Researcher: How can an antibody grip a site where exposed leucines sit beside lysines and loops rich in cysteine and histidine? The target is the cytochrome bc1 complex Rieske iron-sulfur subunit from Nonomuraea mesophila.

Target sequence: MKGKVLAKTADVPVGGGTLNEDLKIVVTQPEEGVYKAFSSLCTHKGCVVSTPENNVITCACHGSEFAADSGKATKGPATGGLAAYQVKVEGDGIVVA

Starting antibody Fv: VH: QVQLVQSGAEVKKPGSSVKVSCKASGGSISKLVISWVRQAPGQGLEWMGWILQIYELQNYAQKFQGRVIITADESSNTAYMELNSLKSEDTAVYYCAKAIDDDDDDDDYYYADILDIWGQGTMVTVSS VL: DIVLTQTPLSLPVSLGDQASISCRSSQSLDDYDDDDDLHWYLQKPGQSPKLLIYKVSNRASGVPDRFSGSGSGTDFTLKISRVEAEDLGVYFCSQGDYDMRLTFGAGTKLELK

Backbone model:
């Protein structure tokens, strides 16, 4: 994963995010200029999560929710958090560090 | 159909490590969920963990966290389970198994818990 | 972790008998809108385990229709309508309902009287 370009900064709304479907990663911007990346595979049953709305990542399969800033599960049935990746901004891209 | 073939039996001393291999044919191991399950003589099945290498995802049973390392190598199409700090109670047959495929590529589901193809098992004996 | 309790641990039978094996979960496996994630494996003597039934009642490929599974929540049952010699071995239930972690029951040995 290290060095992979996940998304452009312009494609990640504040309080929202974008999916990298090939890498199964959701990129979020919980605060302006702060970018986070998590596995998009829900820890309950491996469904692909939605991009966040108001910093809440939702899995449509069974209604699990995750915090967009930490990936922690905030509403079950999932109890484990989404796997996190460290990222950095390089130019207009968000890259796995 | 996927097949899983494991490395041969091993005899180990307490305190050492063992690394069991699981070679896949008929599919790419990096795209499979591969679990490791062990069975002590005359005992039941004990899940150790799984790997989904393509997304760099792993999950370990709490009992084995810190002692087990599960890896996969796409170039050799082989998964590995390494168990460290061996004790006599680690004497068991170690199986690799793949989770059932959801044949619908549009459905991004992973059924990690339904193990449909199993390797032949590898006996690991830990004795002084 | 969820604990699966199988009963009986040993089930002596004659060929042609009906057999019934119970699996009880320490927590409900009710998966909202999905079938419960309770599965069954058969390990014949000297062999690797083989998937028998998945998601409570779905028979795996090649499994004869004399095998059936039922139940929900915490209580699940595997039934064999007419035991044949190739059915002898150890039956395990398993689950993976939470956090994609797996656990197994202790097993039920189906053996001749």
């Amino acid at each position: 994963m290290k060095g992979k370009v996940l998304a452009k900064t312009a494609d990640v709304p504040v309080g929202g995010g974008t999916l990298n479907e090939d890498l199964k990663i959701v990129v979020t911007q919980p605060e302006e200029g702060v970018y986070k990346a998590f596995s998009s595979l829900c820890t309950h049953k491996g469904c692909v999560v939605s991009t966040p709305e108001n910093n809440v990542i939702t899995c449509a399969c069974h209604g699990s929710e995750f915090a967009a800033d930490s990936g922690k599960a905030t509403k079950g049935p999932a109890t484990g958090g989404l796997a996190a990746y460290q990222v950095k901004v390089e130019g207009d891209g968000i890259v796995v560090a | 159909q996927v097949q899983l073939v494991q490395s041969g039996a091993e005899v180990k001393k307490p305190g050492s490590s063992v690394k069991v291999s699981c070679k896949a044919s008929g599919g790419s191991i990096s795209k499979l969920v591969i679990s490791w399950v062990r069975q002590a003589p005359g005992q039941g099945l004990e899940w150790m963990g799984w790997i989904l290498q393509i997304y760099e995802l792993q999950n370990y049973a709490q009992k084995f966290q810190g002692r087990v390392i599960i890896t996969a190598d796409e170039s050799s199409n082989t998964a590995y389970m390494e168990l460290n700090s061996l004790k006599s109670e680690d004497t068991a047959v170690y199986y690799c198994a793949k989770a059932i495929d959801d044949d619908d590529d549009d459905d991004d589901y992973y059924y990690a818990d339904i193990l449909d193809i199993w390797g032949q098992g590898t006996m690991v004996t830990v004795s002084s | 972790d969820i604990v699966l309790t199988q009963t009986p641990l040993s089930l002596p039978v004659s060929l042609g008998d009906q057999a019934s094996i119970s699996c009880r979960s320490s927590q409900s496996l009710d998966d909202y809108d999905d079938d419960d994630d309770l599965h069954w494996y058969l390990q014949k003597p000297g062999q690797s385990p083989k998937l028998l039934i998945y998601k409570v009642s779905n028979r795996a490929s090649g499994v004869p229709d004399r095998f059936s599974g039922s139940g929900s929540g915490t209580d699940f049952t595997l039934k064999i309508s007419r035991v044949e010699a190739e059915d002898l071995g150890v039956y395990f239930c398993s689950q993976g309902d939470y956090d994609m972690r797996l656990t197994f029951g202790a097993g039920t040995k189906l053996e001749l009287k």

Modeller: It has to cover nonpolar surface while finding partners for the polar groups it buries. All structures and binding outcomes here are computational estimates, and none has been measured. Numbering is sequential along each chain. Each trial is compared with the baseline, the best design so far.

Researcher: Is predicted binding worse or better with heavy-chain Tyr109Ser, in CDR-H3?

Modeller: Worse. The tyrosine rests against target Cys47 and Cys61, while the serine variant has no reliable pose. Serine alone probably leaves that patch too exposed.

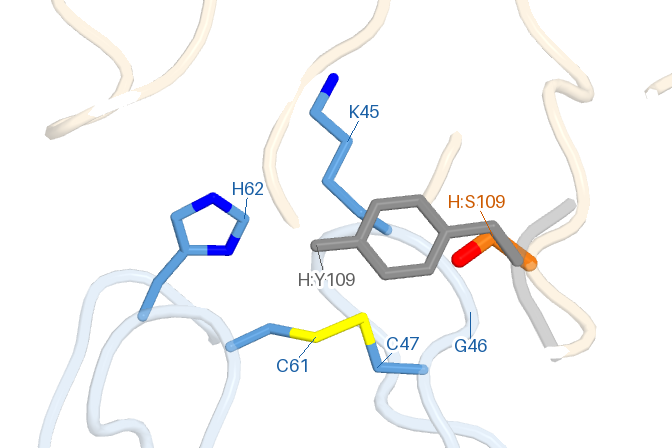
Heavy-chain Tyr109Ser near target Cys47 and Cys61, with the old side chain gray, the new one orange and target residues blue. These views use one predicted model apiece and draw its polar contacts as dashes; only those that persist from model to model count as bonds in the text.

Researcher: How does heavy-chain Tyr55His, in CDR-H2, change binding?

Modeller: It sharply erodes predicted binding. Tyrosine lies against target Leu23, Lys24 and Leu41, and its backbone hydrogen-bonds to target Tyr85. Histidine yields no trustworthy pose, perhaps being too small and polar for this patch.

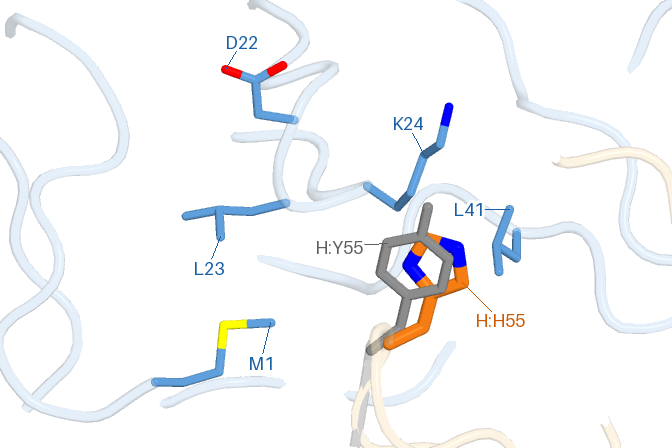
Heavy-chain Tyr55His, laid onto the earlier pose, near target Leu23, Lys24 and Leu41.

Researcher: Does light-chain Asp99Gly, in CDR-L3, outperform the baseline?

Modeller: No, it is predicted to underperform badly. Aspartate hydrogen-bonds to target Thr79 and the backbone of Thr79 and Gly80. Glycine has no side chain to do that, and the variant's placement is uncertain.

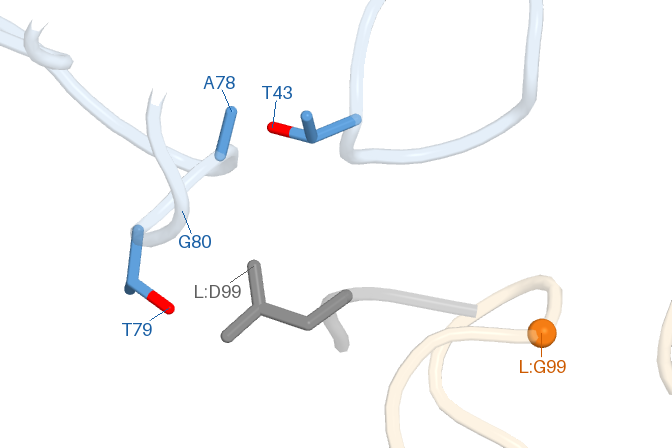
Light-chain Asp99Gly, laid onto the earlier pose, near target Thr79 and Gly80.

Researcher: Does heavy-chain Tyr110Thr, in CDR-H3, improve complementarity?

Modeller: No, modelled binding worsens greatly. The ring meets target Leu41, and no dependable pose emerges with threonine, which is probably too short to replace it.

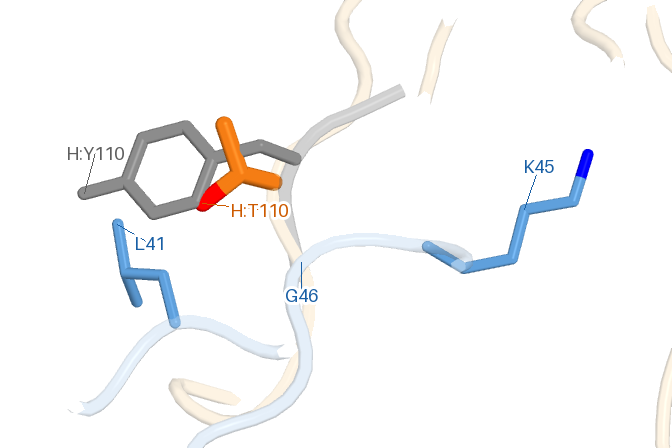
Heavy-chain Tyr110Thr near target Leu41, Lys45 and Gly46.

Researcher: Would you expect heavy-chain Tyr110Asn with light-chain Gly96Ile, in CDR-L3, to help engagement?

Modeller: No, the pair is predicted to hinder it severely. In the baseline, the tyrosine contacts target Leu41 and the glycine's backbone hydrogen-bonds to target Lys45. The variant cannot be placed reliably. Losing the ring or crowding the glycine's position could each be responsible.

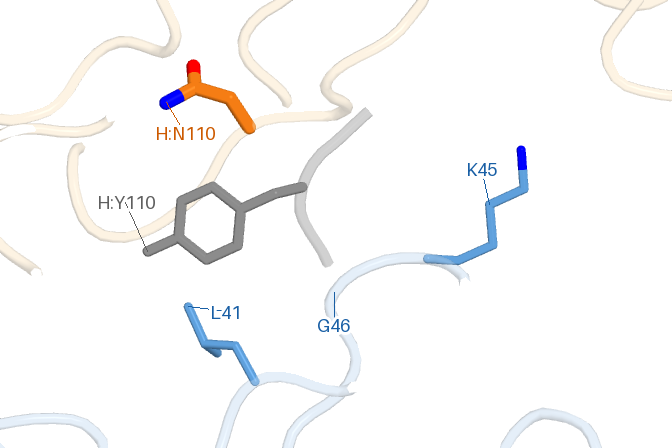
Heavy-chain Tyr110Asn, laid onto the earlier pose, near target Leu41, Lys45 and Gly46.

Researcher: Is binding worse or better with light-chain Tyr98Phe, in CDR-L3?

Modeller: Better, by prediction, so it joins the baseline. Tyrosine leans on target Pro77, whereas phenylalanine only grazes it. Light-chain Asp31 gains a salt bridge to target Lys45, so the benefit may be indirect.

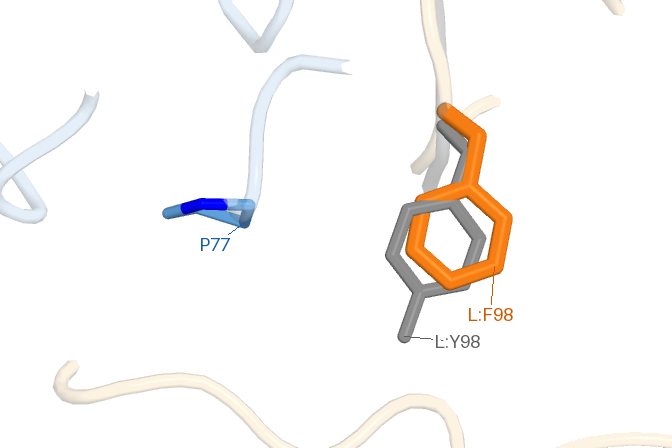
Light-chain Tyr98Phe beside target Pro77.

Researcher: What does heavy-chain Tyr110Phe do to binding?

Modeller: It boosts predicted binding and is kept. The ring retains target Leu41 and adds Gly46, while light-chain Met100 gains packing and a backbone hydrogen bond with target His44. Shedding the hydroxyl may let the ring settle more snugly.

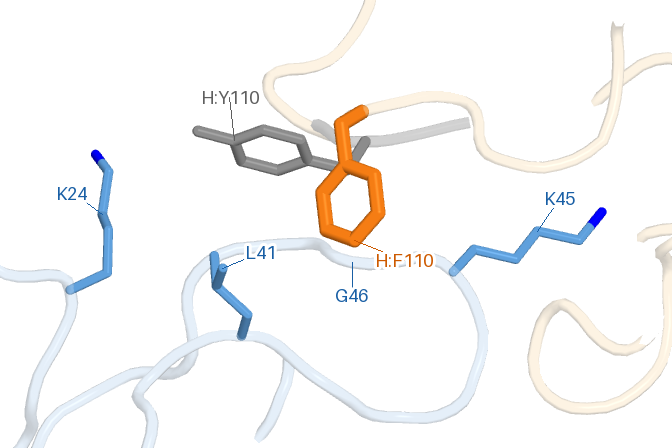
Heavy-chain Tyr110Phe near target Leu41 and Gly46.

Researcher: Does light-chain Asp37Glu, in CDR-L1, outperform the baseline?

Modeller: Yes, it is predicted to, and it carries forward. Both acids form a salt bridge with target Lys45, but glutamate also packs against it, plausibly thanks to its extra methylene. Heavy-chain Phe110 gains a backbone hydrogen bond to that lysine, though it loses target Leu41.

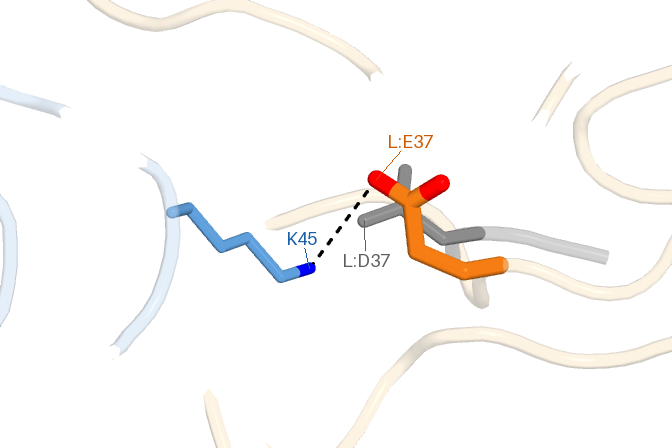
Light-chain Asp37Glu beside target Lys45.

Researcher: Does light-chain Tyr32Asn, in CDR-L1, improve complementarity?

Modeller: No, computed binding is essentially unchanged, so tyrosine stays. Its ring touches target His62 and Pro77, while asparagine makes no lasting contact. Heavy-chain Tyr109 picks up target Cys61, which may compensate.

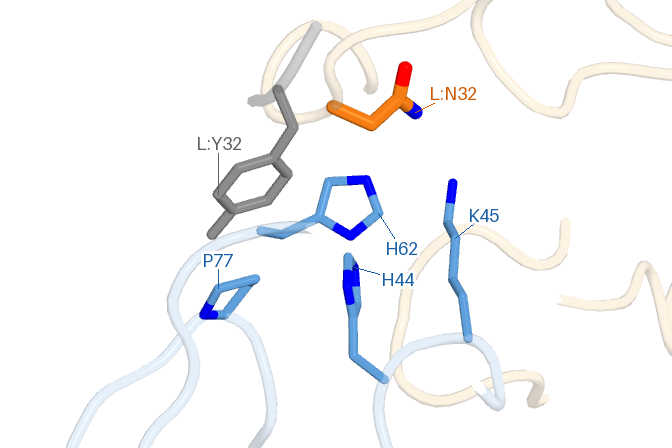
Light-chain Tyr32Asn near target His62 and Pro77.

Researcher: Would you expect light-chain Asp97Glu, in CDR-L3, to help?

Modeller: No, it should hinder engagement, the predictions say. Glutamate keeps aspartate's salt bridge to target Lys45 and adds a backbone hydrogen bond to target His44. However, light-chain Asp99 loses target Ala78, and light-chain Met100 loses target Thr43. The longer acid may unsettle its own loop.

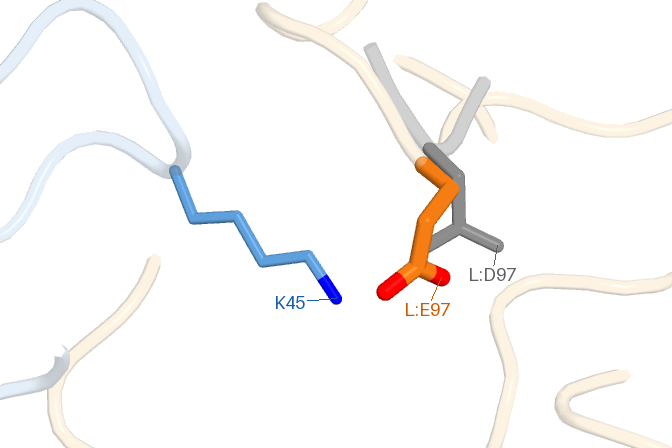
Light-chain Asp97Glu beside target Lys45.

Researcher: On the present baseline, is binding worse or better with heavy-chain Tyr55His?

Modeller: Far worse in the prediction. The pose shifts, and histidine hydrogen-bonds to target Ser39 and the backbone of Leu23 and Lys24, but lacks tyrosine's packing on Leu23 and Leu41. Heavy-chain Glu56 also loses target Met1, and heavy-chain Leu57 loses target Leu41. The new polar contacts apparently cannot make up for this.

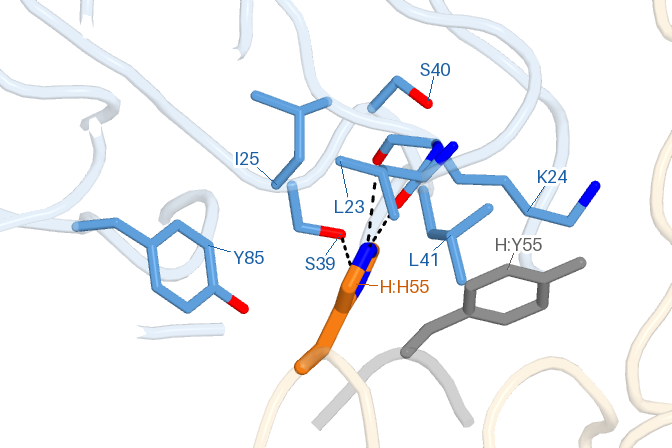
Heavy-chain Tyr55His near target Leu23, Lys24, Ser39 and Tyr85.

Researcher: How does heavy-chain Leu57Glu, in CDR-H2, change binding?

Modeller: It greatly weakens modelled binding. Leucine sits against target Leu41, and glutamate gives no credible pose. Burying a charge against that hydrocarbon is probably costly.

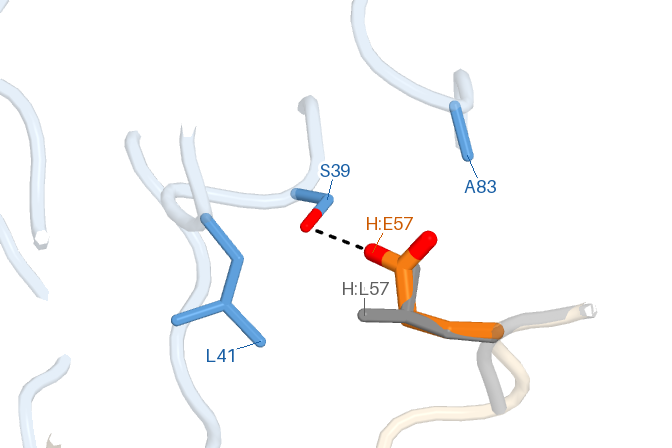
Heavy-chain Leu57Glu near target Ser39, Leu41 and Ala83.

Researcher: Does heavy-chain Tyr55Ala outperform the baseline?

Modeller: No, it falls far short in the prediction. A methyl group is unlikely to span target Leu23, Lys24 and Leu41 as tyrosine does, and the pose is unresolved. Together with histidine, this suggests a need for a large, mostly nonpolar side chain.

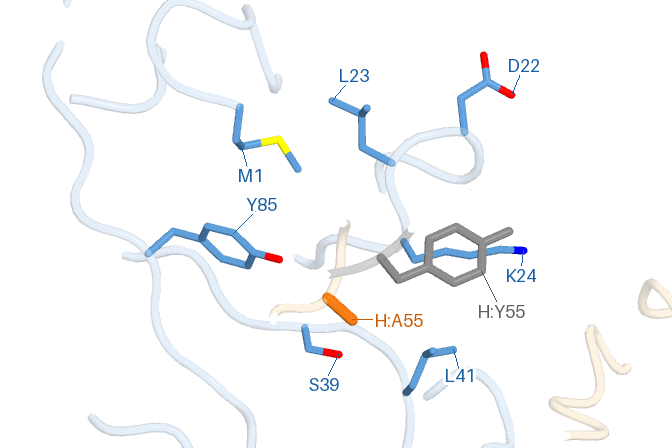
Heavy-chain Tyr55Ala near target Leu23, Lys24 and Leu41.

Researcher: Do light-chain Asp97Glu and Asp99Thr together improve complementarity?

Modeller: No, predicted binding worsens markedly. Glutamate only brushes target His44 and Lys45, losing the salt bridge. Threonine skims target Thr43, without aspartate's hydrogen bonds to Thr79 and Gly80. Asp97Glu alone costs less, which suggests that threonine adds to the damage.

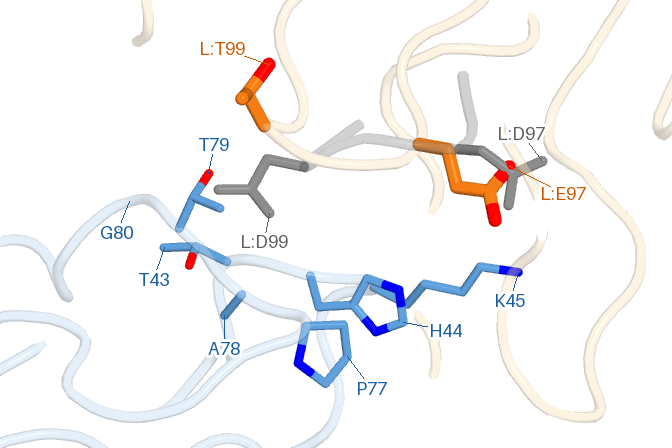
Light-chain Asp97Glu and Asp99Thr near target Thr43, Lys45, Thr79 and Gly80.

Researcher: Would you expect light-chain Met100Gln, in CDR-L3, to help?

Modeller: No, it is expected to hinder engagement. Methionine lies along target Thr43, His44 and Lys45, but glutamine keeps only Lys45. Light-chain Asp99 also loses packing on target Ala78 and Thr79. A polar amide seems to fit this loop less well than a thioether.

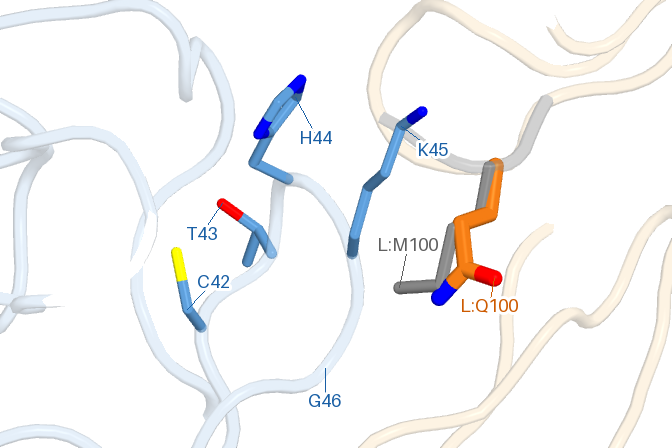
Light-chain Met100Gln near target Thr43, His44 and Lys45.

Researcher: Is binding worse or better with heavy-chain Tyr109Val?

Modeller: Neither; the prediction is about level, and tyrosine stays. The ring now covers target Lys45, Cys47 and His62, while valine touches only Cys47. Heavy-chain Phe110 regains target Leu41, perhaps offsetting this and the loss of light-chain Glu37's salt bridge. A ring at this exact position seems dispensable.

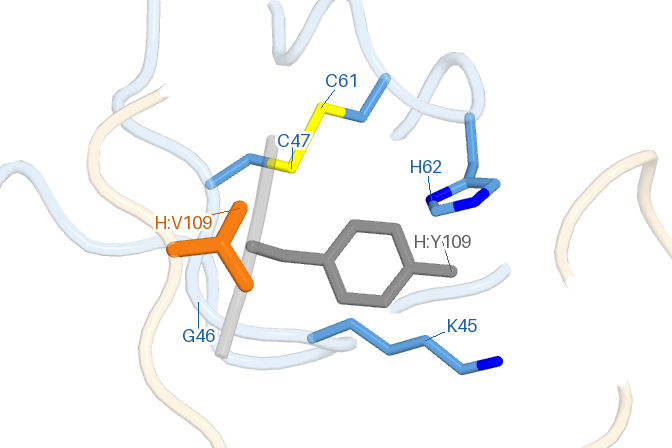
Heavy-chain Tyr109Val near target Lys45, Cys47 and His62.

Researcher: What does light-chain Asp99Tyr do to binding?

Modeller: It erodes computed binding severely. Tyrosine packs against target Thr43 and makes a backbone hydrogen bond there, but gives up aspartate's bonds to Thr79 and Gly80. As with glycine and threonine, the missing carboxylate is a likely cause.

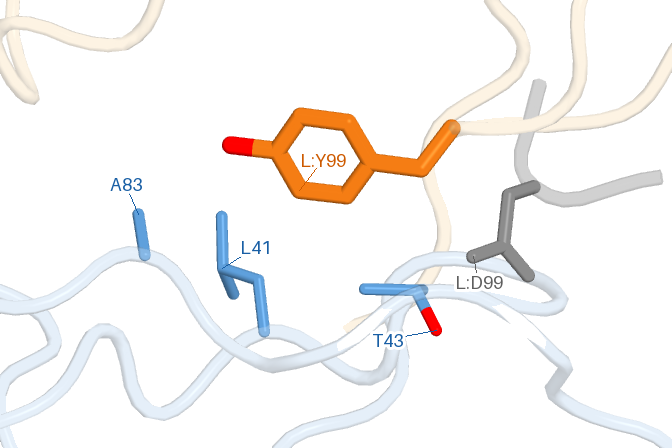
Light-chain Asp99Tyr near target Leu41, Thr43 and Ala83, with the old binder laid onto the new pose.

Researcher: Do heavy-chain Asp108Tyr and Tyr109Ser together, in CDR-H3, outperform the baseline?

Modeller: Yes, the pair is predicted to, and both are kept. Asp108 hardly reaches target Cys47 and Cys61, whereas Tyr108 takes over Tyr109's contacts with target Lys45, Cys47 and His62. Ser109 makes a backbone hydrogen bond to target Gly46. Heavy-chain Phe110 regains target Leu41, although its backbone bond and light-chain Glu37's salt bridge to Lys45 disappear. Serine alone is unfavorable on the starting design, so the relocated ring may compensate, but Asp108Tyr is never tested separately.

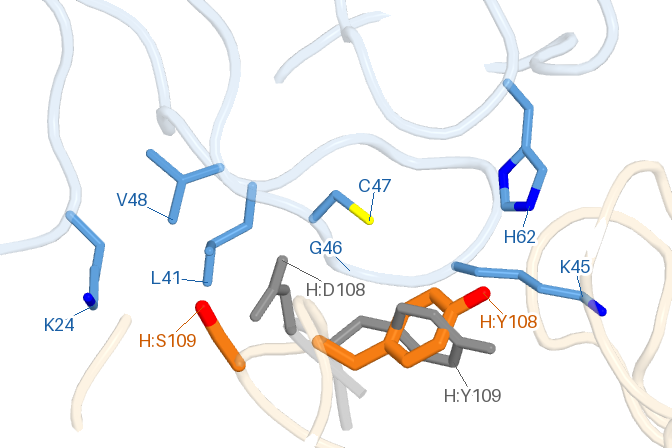
Heavy-chain Asp108Tyr and Tyr109Ser near target Lys45, Gly46, Cys47 and His62, with the old binder laid onto the new pose.

Researcher: Which design is best overall?

Modeller: That one, with heavy-chain Asp108Tyr, Tyr109Ser and Tyr110Phe, plus light-chain Asp37Glu and Tyr98Phe. It is predicted to bind far better than the start, with a confidently modelled interface.

Final design: VH: QVQLVQSGAEVKKPGSSVKVSCKASGGSISKLVISWVRQAPGQGLEWMGWILQIYELQNYAQKFQGRVIITADESSNTAYMELNSLKSEDTAVYYCAKAIDDDDDDDYSFYADILDIWGQGTMVTVSS VL: DIVLTQTPLSLPVSLGDQASISCRSSQSLDDYDDDDELHWYLQKPGQSPKLLIYKVSNRASGVPDRFSGSGSGTDFTLKISRVEAEDLGVYFCSQGDFDMRLTFGAGTKLELK

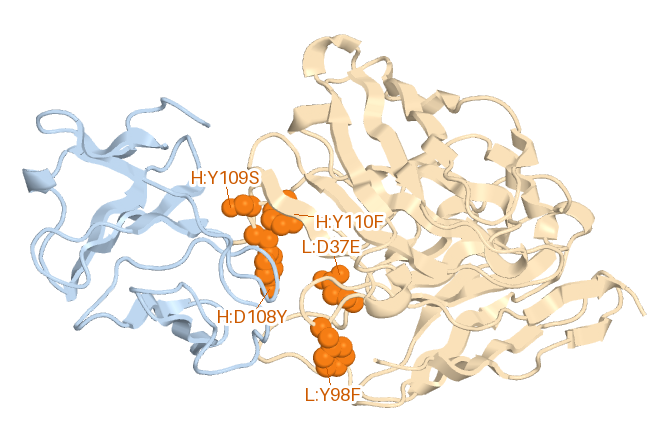
The final complex, with the target pale blue, the binder pale orange and side chains that differ from the start as orange spheres.

Researcher: What does this target want from a binder?

Modeller: The predictions favor nonpolar cover around target Leu23 and Leu41, supplied by tyrosine at heavy-chain 55, leucine at 57 and phenylalanine at 110. They also favor cover over target Cys47, best achieved here with heavy-chain Tyr108 beside Ser109.

On the light chain, they favor aspartate at 99 for target Thr79 and Gly80, aspartate at 97 for target Lys45, and methionine at 100 along target Thr43 to Gly46. Light-chain Glu37 and Phe98 help when introduced, but neither holds a steady target contact in the final model.

The predictions argue against small or polar replacements at heavy-chain 55 and 110, an acid at heavy-chain 57, and, on the light chain, lengthening Asp97, replacing Asp99 or putting an amide at 100. They give little reason to add a hydrogen bond at the expense of the packing around it.